# Mutating an antibody Fv against a Rhodopseudomonas ferredoxin domain

The target was a (2Fe-2S) ferredoxin domain-containing protein from Rhodopseudomonas, and the sequence used may represent just one domain of it.

Target sequence: MLICGKCLSKIDGGKKLKQALKAELKRAAAARGGKRPKLVTTSCLGICPKRAVVTASAGTLAWGEYVLVEDRAAANSASKLLDA

The site took in the helix ending at R32, the G33–K35 loop, strands around L2 and K38–T42, the largely helical A58–W63 stretch, and the C-terminal tail.

The binder was an antibody Fv, starting from: VH: EVQLQQSGPELVQPGASVKISCKTSGYTFTSYNMHWVKQSHGKSLEWIGGIKPSSGSTSYKQSFKDKATLTVDKSSSTAYMELNSLTSEDSAVYYCATEEFAYWGQGTLVTVSA VL: DILLTQSPAILSVSPGERVSFSCRASQSTNKFFHWFQQRINGSPRLLIEYVSSLASGIPSRFSGSGSGTDFTLTINSVESEDIADYYCQQAYSGTITFGSGTKLEIK

Predicted complex (target, then binder):
Amino acid sequence: MLICGKCLSKIDGGKKLKQALKAELKRAAAARGGKRPKLVTTSCLGICPKRAVVTASAGTLAWGEYVLVEDRAAANSASKLLDA
Amino acid sequence: EVQLQQSGPELVQPGASVKISCKTSGYTFTSYNMHWVKQSHGKSLEWIGGIKPSSGSTSYKQSFKDKATLTVDKSSSTAYMELNSLTSEDSAVYYCATEEFAYWGQGTLVTVSA
Amino acid sequence: DILLTQSPAILSVSPGERVSFSCRASQSTNKFFHWFQQRINGSPRLLIEYVSSLASGIPSRFSGSGSGTDFTLTINSVESEDIADYYCQQAYSGTITFGSGTKLEIK
Repeated sequence: MLICGKCLSKIDGGKKLKQALKAELKRAAAARGGKRPKLVTTSCLGICPKRAVVTASAGTLAWGEYVLVEDRAAANSASKLLDA
Repeated sequence: EVQLQQSGPELVQPGASVKISCKTSGYTFTSYNMHWVKQSHGKSLEWIGGIKPSSGSTSYKQSFKDKATLTVDKSSSTAYMELNSLTSEDSAVYYCATEEFAYWGQGTLVTVSA
Repeated sequence: DILLTQSPAILSVSPGERVSFSCRASQSTNKFFHWFQQRINGSPRLLIEYVSSLASGIPSRFSGSGSGTDFTLTINSVESEDIADYYCQQAYSGTITFGSGTKLEIK
């Protein structure tokens, strides 16, 4: 799974948000019996929201979709990324 | 243990249709997209499309939009691909794959007789 | 679609040698780039995801590198079980695409 590094640097607490998302992805994948995802920081994904971090997986991009991660939304965002 | 078990080999005539199944176990079926991949003899892998089991929403490679139809049955945790109007160009091994291609079925050989 | 060009088509090496597989993308994959192994009569197996991350259960002799459009899979000491075809994949833009593959032969 990719996470936009530019988005992370623009928001307060971006490092903590990335850590929270990684923990929730691990927990949710284990609960679903699935592959433990890897969260990889990458360059800009072409969308620059003010107060969210852009994330994507192979599944989300096959539908032309992105998942926006806002403050305190790590669990919901993890579910959307796994469901992709 | 995640498992994807595909239906057995198919020998079919030109113009027929075939429906391949991919039965899953060991994970939450509705939580991960299912992808389908074609491998022609002596050739590379070709992505056909994917389906979101939770909604039935599909995404296809343009060249397969009129060839393949992807469906799911949530109650049996099974994905299906139907190939229509078969020709010799459709003879291949077909795979299902899930969890961002981390798990693959064993493949289904489809042979379209001349 | 992003085209993936693998070279060479066949690599032939002795056991214990270091080997590198090349894949070039027609445009940036933004790290949505993966490597797969396929042994004879087997299904594809995920080796490397996101350019350089080793998949679960894959031996540490495998590694991936690259940036932009040029990517490399390396086996630092080839073993007989590594006889297989190797494919690159991108999943960043448009549809998902695979390279044409490189066959590894071991003498």

HC and LC mark the binder's heavy and light chains, and residues without either label belong to the target. Numbering is sequential along each chain. All structures and outcomes here were computed, not measured. Each variant was made from, and compared with, the best design so far, called the baseline.

## HC E99I

HC E99, in CDR-H3, lay against G34 and K35 and hydrogen-bonded to the K35 backbone. With isoleucine there, the variant scored level with the baseline and was not kept.

Isoleucine still touched K35 but lost G34 and the hydrogen bond, which its side chain cannot form. New contacts from HC Y27 to G33 and HC Y32 to R32 may have compensated.

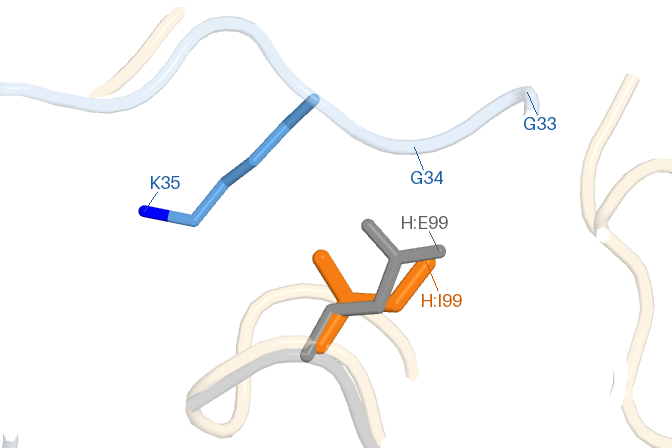
HC E99I beside G33, G34 and K35, with the old side chain gray, the new one orange and target residues blue. Each close-up shows one of several predicted models, with close polar atoms joined by dashes; only those that persist from model to model count as bonds in the text.

## HC S31G

HC S31, in CDR-H1, rested against R32 and shared a backbone hydrogen bond with D83. The glycine variant was predicted to bind more tightly and became the baseline.

Glycine only grazed R32, L82 and D83. HC Y32 gained contact with R32, while LC K31 lost contact with T42. Removing the side chain may have helped the loop settle between the helix and tail, though the contacts alone did not explain the gain.

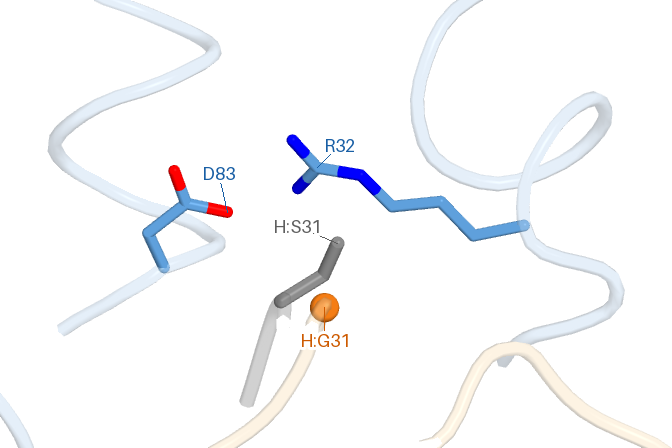
HC S31G with target residues R32 and D83.

## HC S57K

In CDR-H2, HC S57 made a hydrogen bond to W63. Lysine in its place came out behind in the prediction and was dropped.

The lysine lay along W63 and formed a salt bridge with E65, but the hydrogen bond was gone. HC K52 had paired with E65 in the starting design, so another positive charge probably added too little to replace serine's short, directional bond.

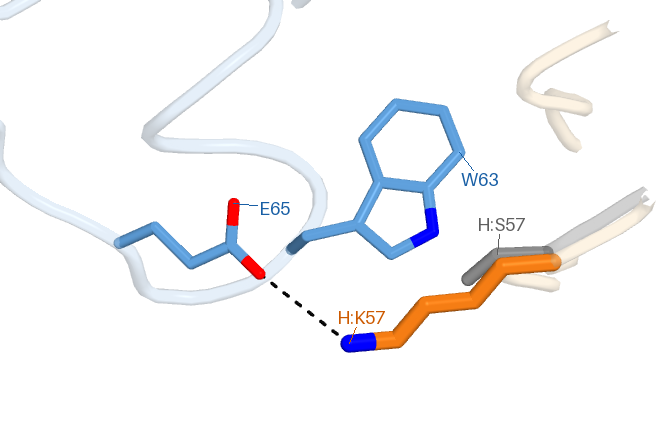
HC S57K with target residues W63 and E65.

## LC G94M

LC G94, in CDR-L3, only brushed L61 and A62. Methionine left predicted binding about the same, so glycine stayed.

The long side chain reached G64, and LC K31 regained contact with T42. Touching a glycine at the edge of the site probably buried too little surface to matter.

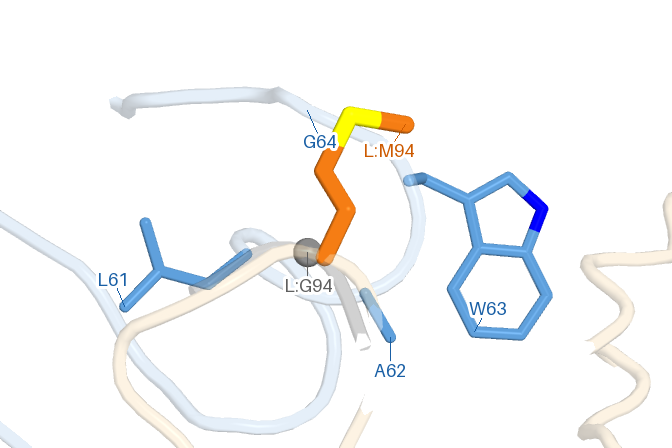
LC G94M near L61, A62, W63 and G64.

## HC E99D

This mutation shortened HC E99, which contacted G34 and K35 and bonded to the K35 backbone, by one methylene. The variant scored above the baseline and was carried forward.

Aspartate kept the K35 contact and hydrogen bond. Nearby, HC Y27 reached G33, HC Y32 bonded to the G34 backbone, and HC E100 bonded to the A58 backbone. The shorter acid apparently let its neighbors move closer while preserving the bond that isoleucine had given up.

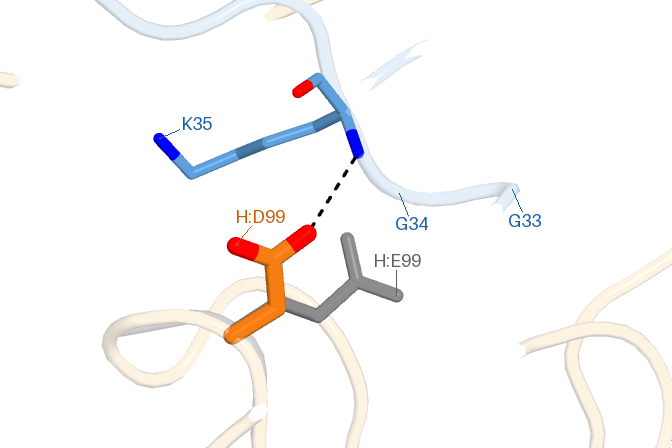
HC E99D beside G33, G34 and K35.

## HC S59D

HC S59, in CDR-H2, hydrogen-bonded to the A62 backbone and sat against W63. With aspartate, the design was far less likely to bind, by the model, and serine was retained.

Aspartate still touched W63 but lost the A62 bond. Serine can donate a hydrogen bond to a backbone carbonyl, whereas a charged carboxylate cannot and is costly to bury, which likely explained the drop. LC N30 also lost hydrogen bonds to T42 and S43, suggesting a wider shift.

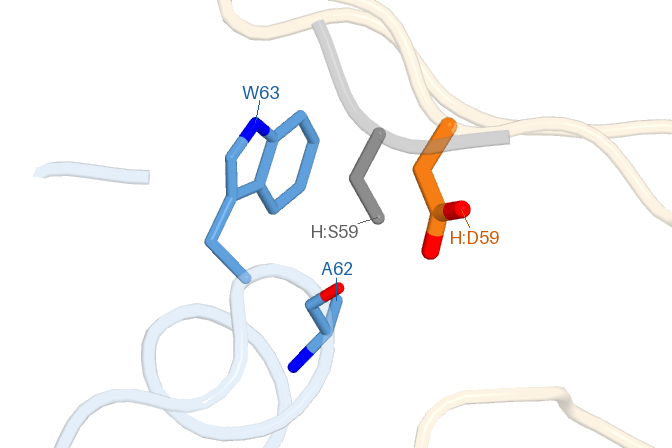
HC S59D with target residues A62 and W63.

## HC N33P

HC N33, in CDR-H1, leaned on W63 in this baseline. Proline came out ahead in the prediction and joined HC S31G and HC E99D.

Its ring touched W63, D83 and A84, and LC N30 gained a bond to the S43 backbone. The HC Y32 bond to G34, the HC E100 bond to A58 and the HC Y103 contact with K35 disappeared. Better contact with the tail, perhaps helped by a stiffer loop, seemed to outweigh those losses.

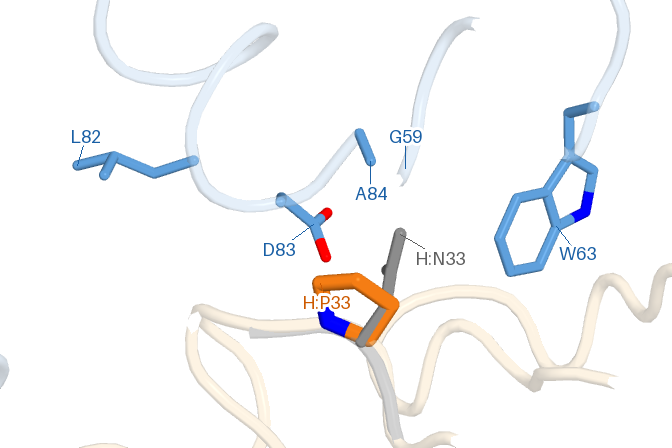
HC N33P among G59, W63, L82, D83 and A84.

## LC F32M

LC F32, in CDR-L1, covered a mostly nonpolar patch formed by L2, S57, A58 and L61. The methionine variant was predicted to bind more tightly and took over as the baseline.

Methionine kept L2, S57 and A58 but gave up L61. LC A91 now touched A58, and HC E100 and HC Y103 met K35. A flexible hydrophobic chain may have fitted the patch better than a rigid ring, letting both antibody chains close in.

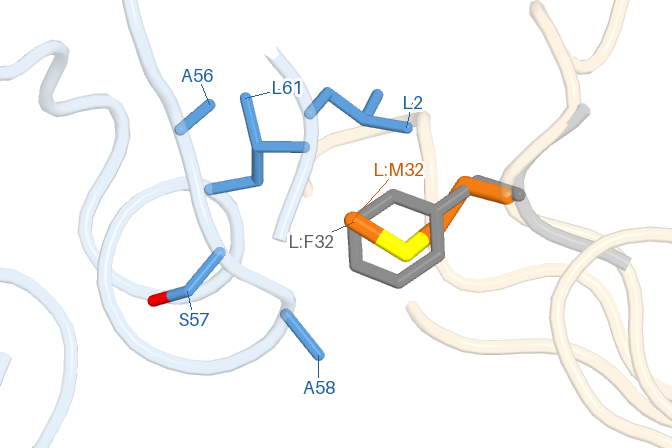
LC F32M against L2, A56, S57, A58 and L61.

## HC D99G

HC D99 contacted K35 and hydrogen-bonded to its backbone. Replacing it with glycine scored below the baseline, so aspartate stayed.

Glycine hardly reached K35, and added contacts from HC Y32 to G34 and LC E49 to K38 did not make up the difference. Shortening alone therefore seemed an unlikely explanation for aspartate's advantage. Glutamate, isoleucine and aspartate had all kept a side chain against K35.

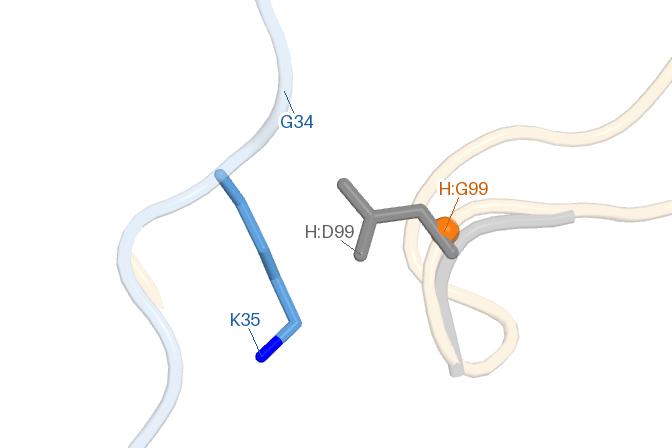
HC D99G with target residues G34 and K35.

## HC G31N

By now, HC G31 was making a backbone hydrogen bond to R32. The asparagine variant was predicted to bind much more weakly and was discarded.

Asparagine pressed against R32 without that bond. HC S54 also lost its bond to D83, and HC E100 lost M1 and K35. Glycine had outperformed both serine and asparagine, suggesting that this position had little room or needed a backbone shape that glycine adopts easily.

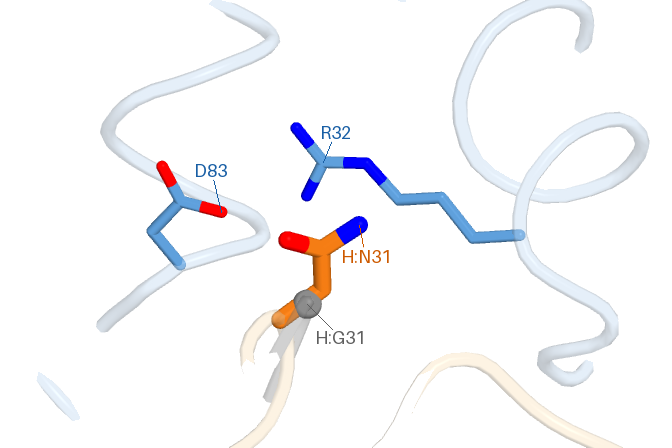
HC G31N with target residues R32 and D83.

## HC Y27L

HC Y27, in CDR-H1, rested on G33. The leucine variant came out about even in the prediction and was not adopted.

Leucine held the same contact, although HC Y103 lost touch with K35. Since G33 has no side chain, a nonpolar surface against its backbone was probably enough, with no special need for a ring or hydroxyl.

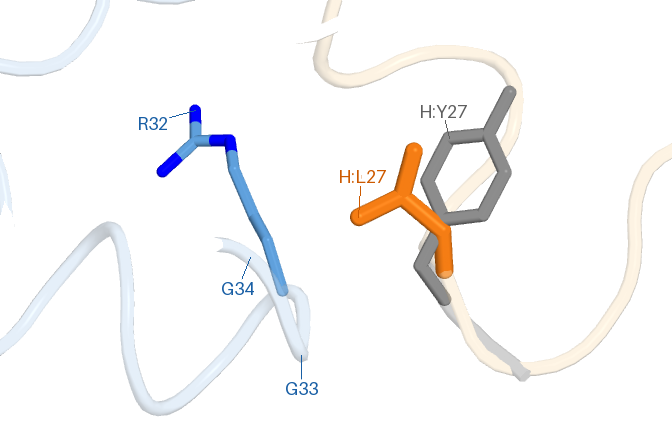
HC Y27L beside R32, G33 and G34.

## LC M32H

LC M32 sat against L2, S57 and A58. Histidine made the design less likely to bind, by the model, and methionine was kept.

Histidine touched the same residues, but HC E100 shifted from M1 and K35 to A58, and LC N30 lost its backbone bond to T42. Both rings tried here trailed methionine, consistent with a preference for flexibility. Histidine's polarity may also have suited the patch poorly.

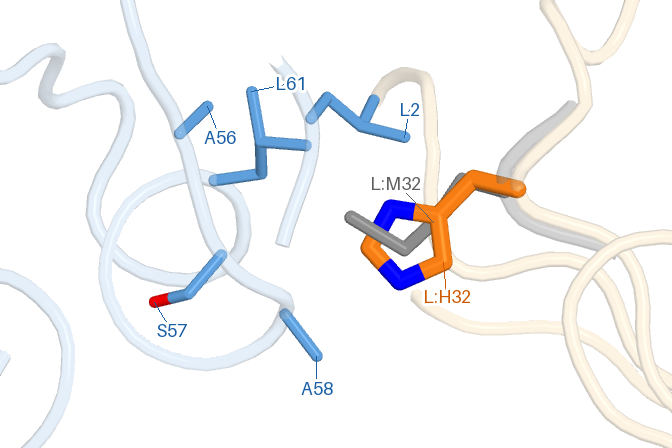
LC M32H against L2, A56, S57, A58 and L61.

## HC P33R

HC P33 contacted W63 and D83 in the baseline. Arginine was about as likely to bind, by the model, so proline remained.

Arginine kept those contacts, reached G59 and T60, and bonded to the backbone of K80, L81 and L82. However, HC D99 lost its hold on K35 and HC E100 lost M1. Gains at the tail were probably offset in CDR-H3, so a better-connected residue did not yield a better predicted interface.

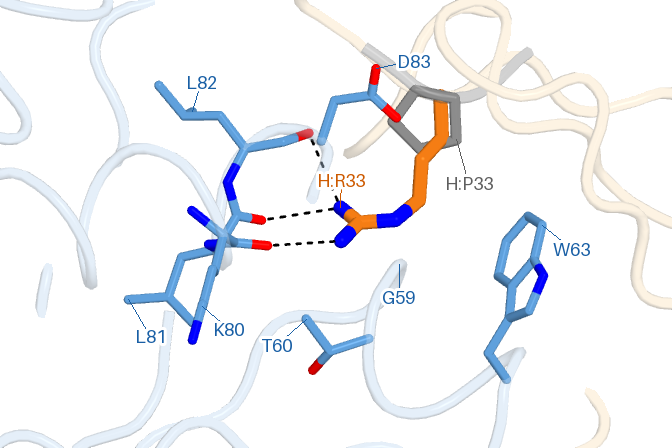
HC P33R among G59, T60, W63 and K80–D83.

## HC Y103D

HC Y103, in CDR-H3, lay against K35. Aspartate there was predicted to bind more weakly and was not kept.

An acid near a lysine might be expected to form a salt bridge, but this one made no consistent target contact. HC D99 left K35 for the G59 backbone, and HC K52 lost its bond to A84. Tyrosine's broad ring had probably helped hold K35 in place, a job the short acid could not do.

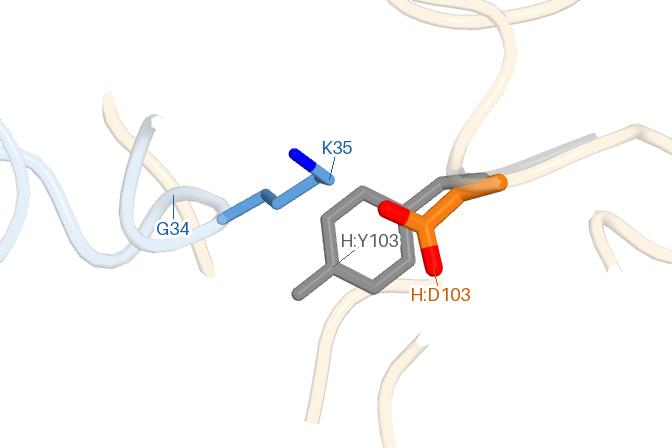
HC Y103D with target residues G34 and K35.

## LC S53Q

LC S53, in CDR-L2, was only just within reach of K38. The glutamine variant scored about the same as the baseline, which stayed unchanged.

Glutamine made fuller contact with K38 but added no hydrogen bond. Extra contact with a flexible, probably exposed lysine seemed to be worth little.

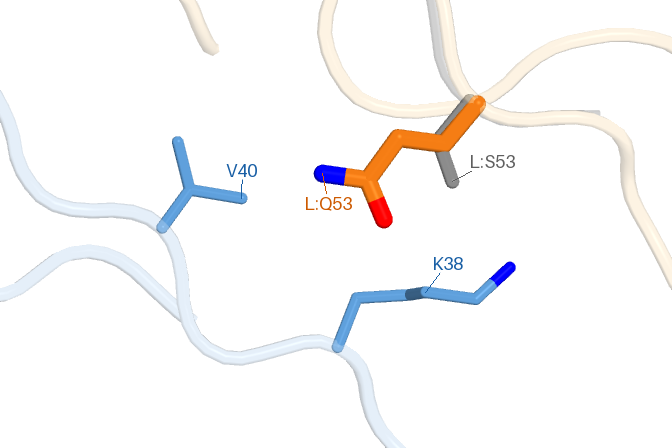
LC S53Q near K38 and V40.

## HC Y32G

HC Y32, in CDR-H1, spanned R32 and L82. The glycine variant came out far behind in the prediction and was set aside.

Glycine only skimmed R32, L82 and D83. HC D99 lost K35, and HC K52 lost its bond to A84. Removing the ring likely left a gap between the target's helix and tail. Glycine's benefit at HC position 31 did not extend to its neighbor.

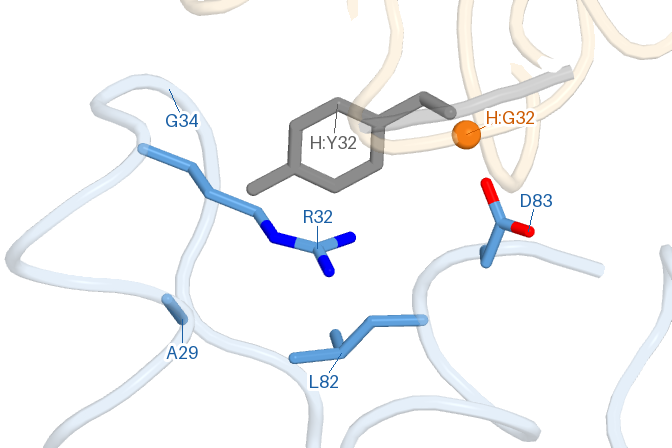
HC Y32G among A29, R32, G34, L82 and D83.

## The resulting design

The best design carried HC S31G, HC N33P, HC E99D and LC F32M. It was predicted to bind far more tightly than the starting Fv, and its interface was modelled with confidence.

Final sequence: VH: EVQLQQSGPELVQPGASVKISCKTSGYTFTGYPMHWVKQSHGKSLEWIGGIKPSSGSTSYKQSFKDKATLTVDKSSSTAYMELNSLTSEDSAVYYCATDEFAYWGQGTLVTVSA VL: DILLTQSPAILSVSPGERVSFSCRASQSTNKMFHWFQQRINGSPRLLIEYVSSLASGIPSRFSGSGSGTDFTLTINSVESEDIADYYCQQAYSGTITFGSGTKLEIK

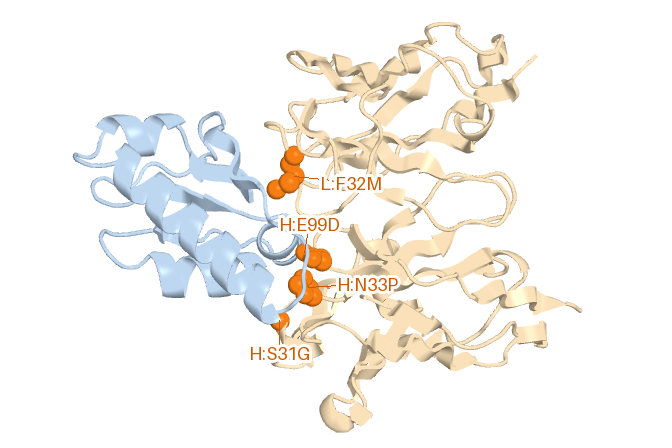
The final complex, with the target pale blue, the binder pale orange and side chains that differ from the start shown as orange spheres.

## What this target wants from a binder

Around R32 and the tail, the predictions favored glycine at HC 31, a large side chain such as tyrosine at HC 32, and proline at HC 33, where arginine did about as well. At K35, they favored a short acid at HC 99 and tyrosine at HC 103. Beside A62 and W63, they favored the hydrogen-bonding serines at HC 57 and 59, and over L2 and A58, a flexible, nonpolar methionine at LC 32.

HC T28, HC K52, LC N30, LC E49 and LC Y50 also supported the modelled interface, but were never mutated. HC 27, LC 53 and LC 94 tolerated the changes tried without benefit.

The predictions argued against adding bulk at HC 31, stripping the side chain from HC 32 or 99, putting histidine at LC 32, and introducing lysine at HC 57 or aspartate at HC 59 or 103. Overall, they favored close fit and intact hydrogen bonds to the target's backbone over extra reach or charge.